# Tuning a minibinder against a glycerol dehydratase reactivation factor

Target sequence: MDIPSIIIYDLGNTDSKLMDQVLYGIEEEGIPYIFEKKEIGEYRDVKEASYKAAVASQLSVGVAADNEYIAVHYANLDENTPLFFYPVKSMNIQNMRSVGANSARLVKGIYFILND

Starting binder sequence: ILPGETIEEAARARKRIIKAIGRRLYGTEKLTSEQFQVVYRKARRFRVVYAASGLPFEEALDRFLA

The target is the small subunit of a Brachyspira glycerol dehydratase reactivation factor, or possibly one domain of it. The 66-residue minibinder lays its first helix across target residues P4, I31, L59 and N76. A connecting loop hydrogen-bonds to the target backbone at N76 and D78, and the second helix covers a largely hydrophobic target patch around Y74, L77, L83 and L106.

All structures and binding outcomes here are computed predictions, with no experiment behind them. Mutations always refer to the binder, and each design is built from and compared with the current lead, the best design so far.

## Design 1: R14I+Q37K

Q: Is predicted binding lower or higher after R14I+Q37K?

A: Higher, and this becomes the current lead. In the first helix, R14 hydrogen-bonds to the backbone of target V107 and K108, whereas the nonpolar I14 simply rests against target G109. In the second helix, K37 sits against target L83, which Q37 only grazes. Elsewhere, binder K15 gains a hydrogen bond to target S60 and binder R47 to the target K108 backbone, while binder R44 loses its bond to target G109. This design alone cannot apportion the credit.

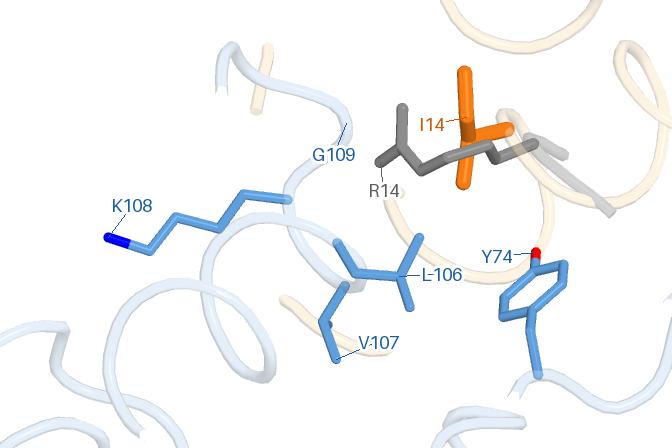
R14I beside target V107, K108 and G109, with the old side chain gray, the new one orange and target residues blue. Only one of the repeated predictions is pictured each time, with dashes for its possible hydrogen bonds; the text follows the consensus of the predictions, so the two can differ.

## Design 2: I1P+I7Y+K15R

Q: Should I expect I1P+I7Y+K15R to leave binding intact, or change it?

A: Expect a large change for the better, making this the current lead. Y7, in the first helix, keeps isoleucine's contacts with target I31 and L59, reaches target P32 and hydrogen-bonds to the target P4 backbone. Tyrosine plausibly suits this spot because its ring covers nonpolar surface while its hydroxyl finds a polar partner.

R15 keeps the bond to target S60, adds another to target N76 and contacts target Y74. At the binder's tip, P1 still touches target K108 but loses the backbone hydrogen bond.

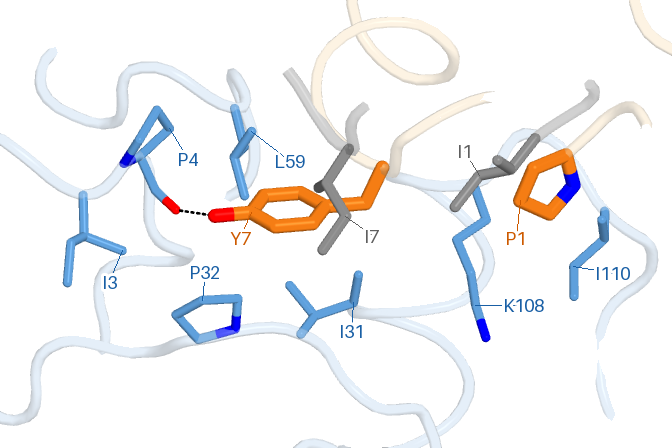
I7Y and I1P with target P4, I31, P32, L59 and K108.

## Design 3: P1I+Y7I

Q: Judge the P1I+Y7I variant: does predicted binding drop?

A: Yes, it drops sharply. I1 still touches target K108, but I7 gives up the target P32 contact and the bond to target P4. R15 remains, so it cannot sustain the previous gain alone. The lost contacts point to tyrosine, although proline may also matter.

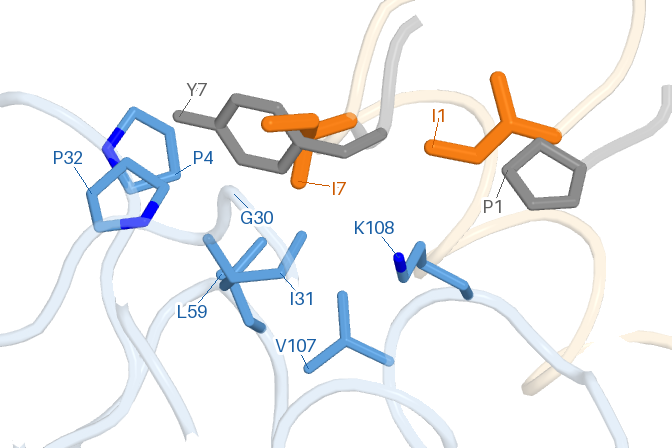
Y7I and P1I near target P4, I31, P32, L59 and K108.

## Design 4: I18Q+F36Y

Q: Should I expect I18Q+F36Y to boost binding?

A: No, expect a steep decline. I18, in the first helix, lies against target Y74 and N76, while the polar Q18 only brushes that tyrosine. In the second helix, Y36 keeps phenylalanine's target neighbors, Y74, L77, L83 and L106, but may pay for burying a hydroxyl. Binder R15 loses its bond to target N76, and new bonds from binder E29 and S33 evidently do not compensate.

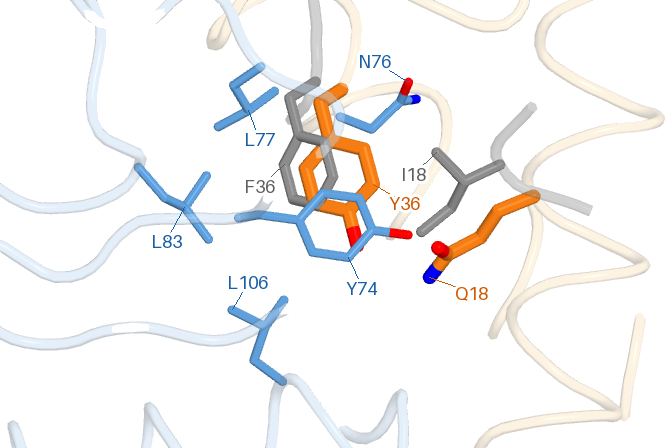
F36Y and I18Q among target Y74, N76, L77, L83 and L106.

## Design 5: E29P+F36Y

Q: Is predicted binding lower or higher after E29P+F36Y?

A: Much lower, and no reliable bound arrangement emerges. In the current lead, loop residue E29 only skims target N76, so there is little direct contact to lose. Proline might distort the loop, and Y36 again brings a hydroxyl to a leucine-rich patch.

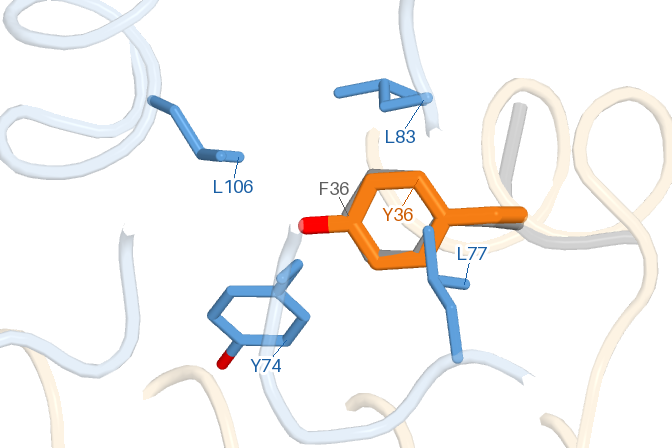
F36Y with target Y74, L77, L83 and L106.

## Design 6: P1E+E29L+F36Y

Q: Should I expect P1E+E29L+F36Y to leave binding intact, or change it?

A: Expect a change, much for the worse. The complex is too uncertain to show whether E1 stays near target K108 or L29 near target N76. F36Y is common to this decline and the previous two, which makes it a suspect, though it always comes with other mutations.

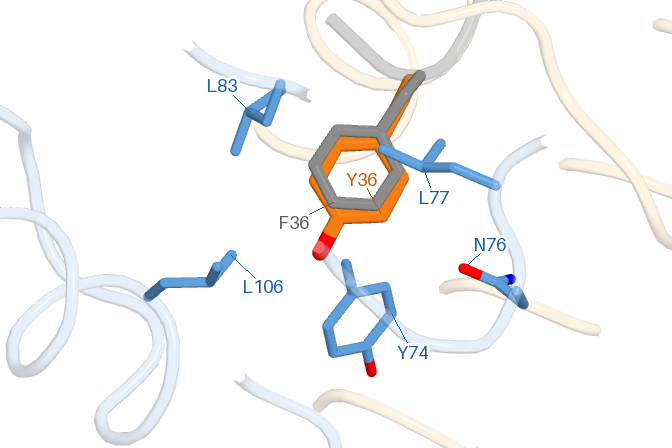
F36Y beside target Y74, N76, L77, L83 and L106.

## Design 7: I18F+K30Y+K37W

Q: Judge the I18F+K30Y+K37W variant: does modelled binding drop?

A: Yes, it drops heavily, and the binder cannot be placed with confidence. In the current lead, loop residue K30 hydrogen-bonds to target Y51 and the target A75 backbone, an arrangement a rigid tyrosine may struggle to copy. F18 and W37 could also crowd target Y74 and L83, respectively.

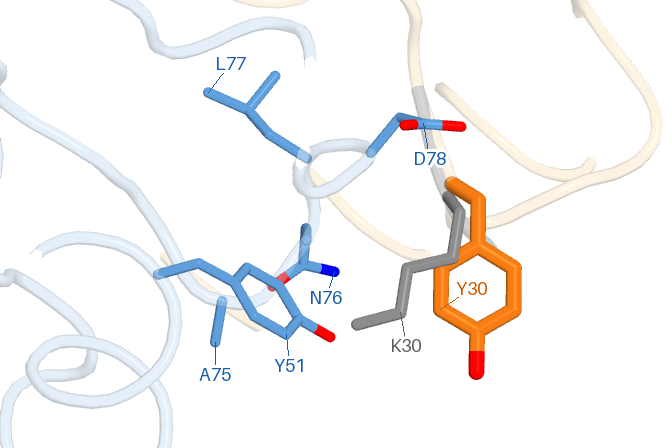
K30Y laid onto the earlier design's pose, near target Y51, A75 and N76.

## Design 8: P1R+Y40A

Q: Should I expect P1R+Y40A to boost binding?

A: No, expect a large decline, with no dependable model of the complex. Y40, in the second helix, normally contacts target L106, G109, I110 and F112 and hydrogen-bonds to the backbone of target R105 and I110. Alanine lacks both ring and hydroxyl, a likelier cause than the change beside target K108.

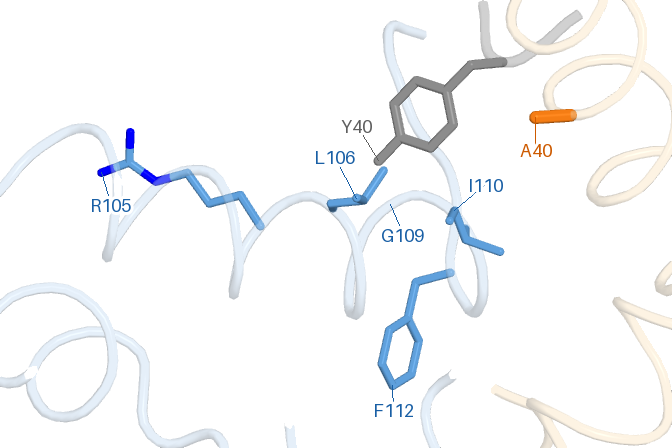
Y40A with target R105, L106, G109, I110 and F112.

## Design 9: K37Q

Q: Is predicted binding lower or higher after K37Q?

A: Neither; it is essentially the same, so the current lead keeps K37. Glutamine loosens the contact with target L83, and binder R15 loses its bond to target N76, suggesting that neither interaction is critical. This reversal also hints that R14I drove the gain in design 1.

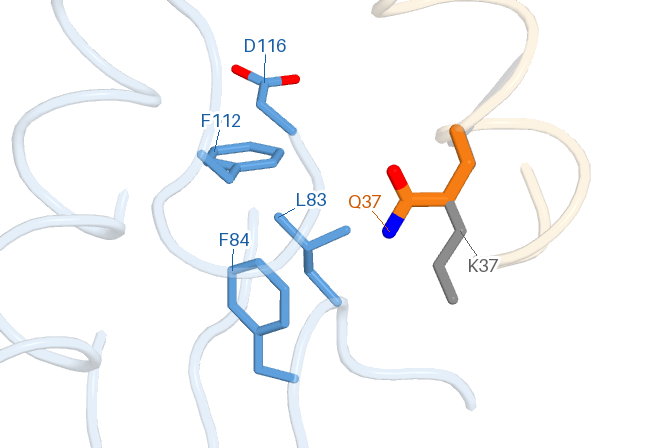
K37Q near target L83, F84 and F112.

## Design 10: F36R

Q: Should I expect F36R to leave binding intact, or change it?

A: Expect a drastic change for the worse, with no trustworthy placement of the binder. This single mutation isolates position 36. Phenylalanine nestles among target Y74, L77, L83 and L106, where arginine would probably have to bury its charge without a partner.

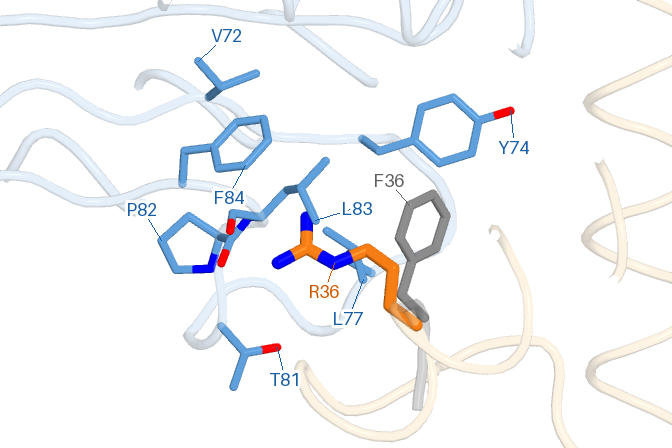
F36R laid onto the earlier design's pose, among target Y74, L77 and L83.

## Design 11: P1E+Y7D+S33N

Q: Judge the P1E+Y7D+S33N variant: does predicted binding drop?

A: Yes, it drops a long way. The short, charged D7 retains target I31 but loses target P4, P32 and L59, and E1 hardly reaches target K108. In the second helix, N33 trades serine's contact with target T81 for hydrogen bonds to the backbone of target P82 and L83. Lost nonpolar coverage probably outweighs that exchange.

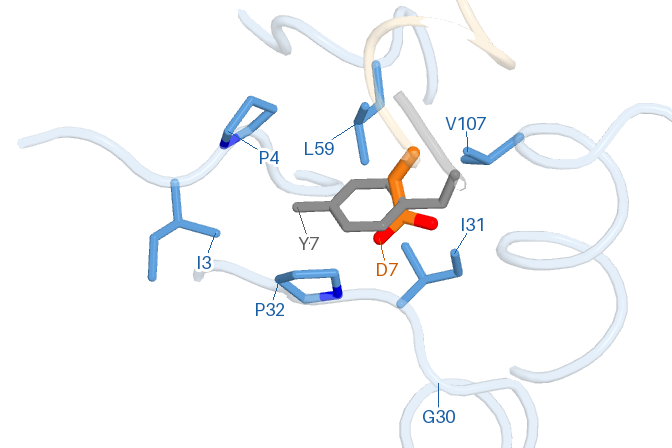
Y7D with target P4, I31, P32 and L59.

## Design 12: Y7E+K30D

Q: Should I expect Y7E+K30D to boost binding?

A: No, expect a severe decline, with the bound geometry left unresolved. E7 would bring a charge to the nonpolar surface of target I31, P32 and L59. The D30 carboxylate, unlike lysine's amine, cannot donate a hydrogen bond to the target A75 backbone. Either could be responsible.

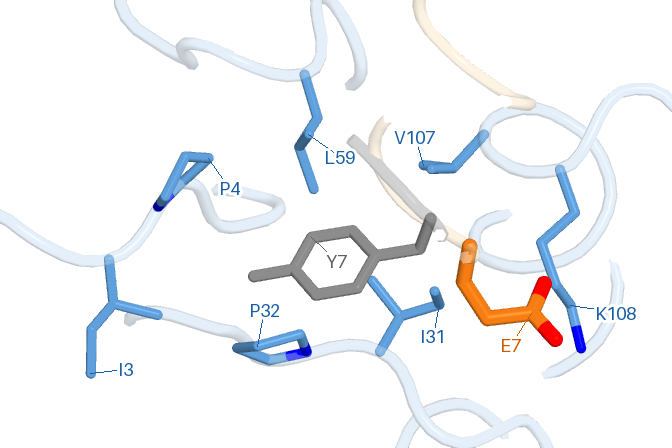
Y7E laid onto the earlier design's pose, beside target P4, I31, P32 and L59.

## Design 13: R47K

Q: Is predicted binding lower or higher after R47K?

A: Higher, and K47 is carried forward in the current lead. R47, in the second helix, hydrogen-bonds to the target K108 backbone, while lysine keeps the positive charge but makes only glancing contact there. The gain belongs to this mutation, yet the contacts do not explain it.

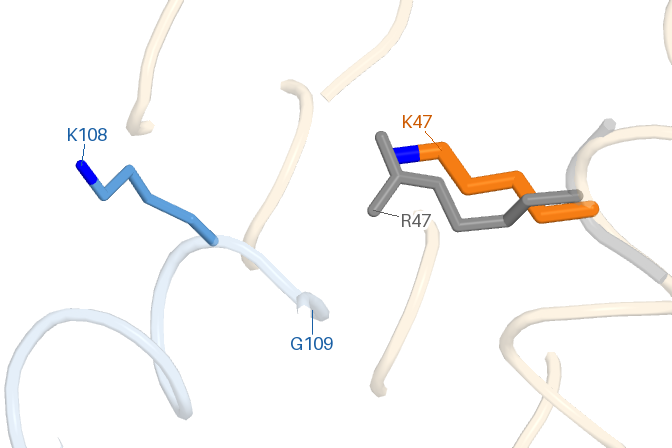
R47K beside target K108 and G109.

## Design 14: P1R+Y7I

Q: Should I expect P1R+Y7I to leave binding intact, or change it?

A: Expect a large change for the worse. R1 stays against target K108, although binder A10 loses its contact there. I7 keeps target I31 and L59 but forfeits target P32 and the bond to target P4. The echo of design 3 strengthens the case for tyrosine, though both designs also remove proline.

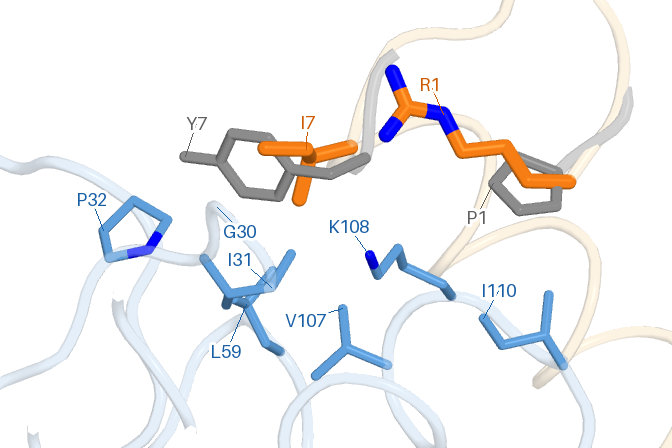
Y7I and P1R near target I31, P32, L59 and K108.

## Design 15: F36R+R44N

Q: Judge the F36R+R44N variant: does computed binding drop?

A: Yes, it drops steeply, leaving no credible bound model. R44, in the second helix, normally lies along target G109, I110 and Y111, which the shorter asparagine may not reach. F36R is already damaging alone, so the effect of R44N remains unknown.

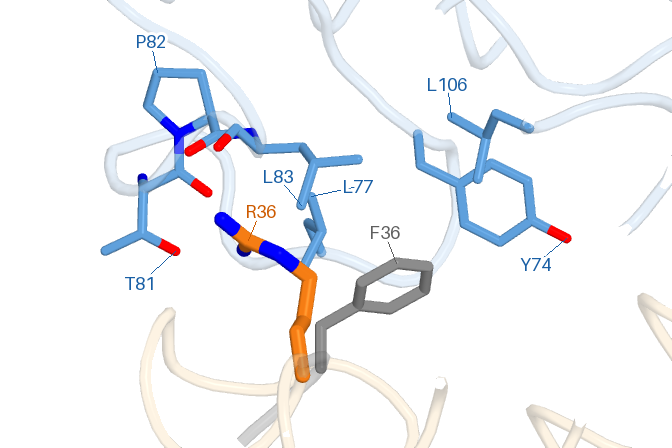
F36R laid onto the earlier design's pose, with target Y74, L77, L83 and L106.

## Design 16: Y40W+R44A

Q: Should I expect Y40W+R44A to boost binding?

A: No, expect a major decline, with the new contacts too uncertain to read. Tryptophan is still aromatic, but it is bulkier and lacks tyrosine's hydroxyl for bonding to the backbone of target R105 and I110. A44 would probably also uncover target Y111, so the two mutations may weaken adjoining parts of the interface.

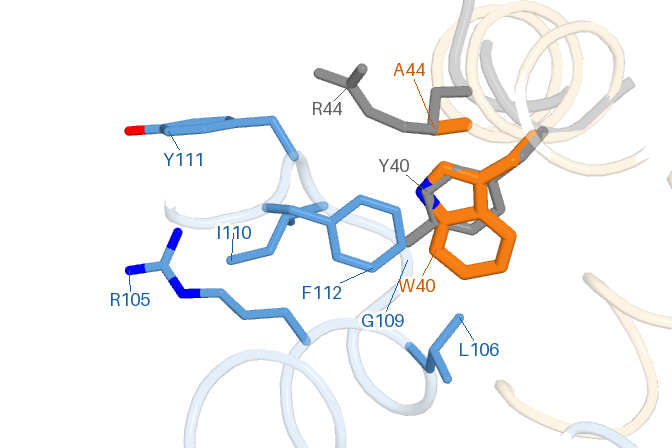
Y40W and R44A with target R105, G109, I110, Y111 and F112.

## The final design: I1P+I7Y+R14I+K15R+Q37K+R47K

Design 13 is the best overall. Its predicted binding is far better than that of the starting binder, and its interface is modelled with confidence.

Final binder sequence: PLPGETYEEAARAIRRIIKAIGRRLYGTEKLTSEQFKVVYRKARRFKVVYAASGLPFEEALDRFLA

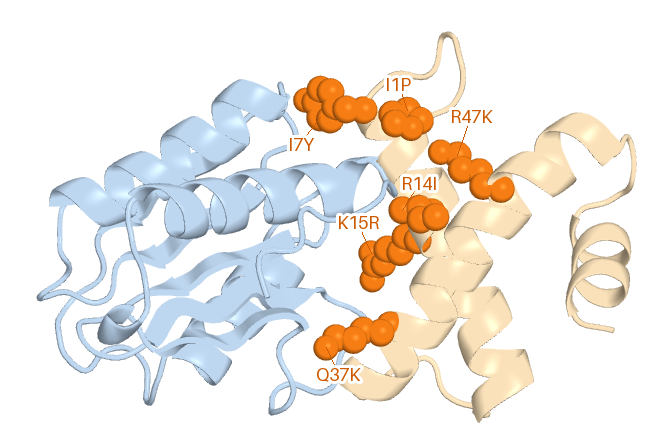
The whole final complex, with the target pale blue, the binder pale orange and side chains that differ from the start as orange spheres.

## What this target wants from a binder

The predictions favor aromatic anchors matched to their surroundings. Binder position 36 has the most direct evidence, preferring phenylalanine among target Y74, L77, L83 and L106. Binder positions 7 and 40 appear to want tyrosine, which covers nonpolar surface while bonding to the target backbone, although that inference rests on combined mutations.

Around these anchors, the favored binder has nonpolar I14 and I18 against target G109 and Y74, respectively. Its hydrogen-bond donors include R15, reaching target S60, and K30, reaching target Y51 and A75. It also keeps P1 by target K108 and the long R44 along target G109 to Y111. Binder position 47 does better with lysine than arginine, while position 37 accepts lysine or glutamine.

The predictions argue against arginine at binder position 36 and, less directly, a hydroxyl there, acidic residues at 7 or 30, isoleucine at 7, and alanine or tryptophan at 40. They also caution against judging by hydrogen bonds alone, since a design can lose one and still improve.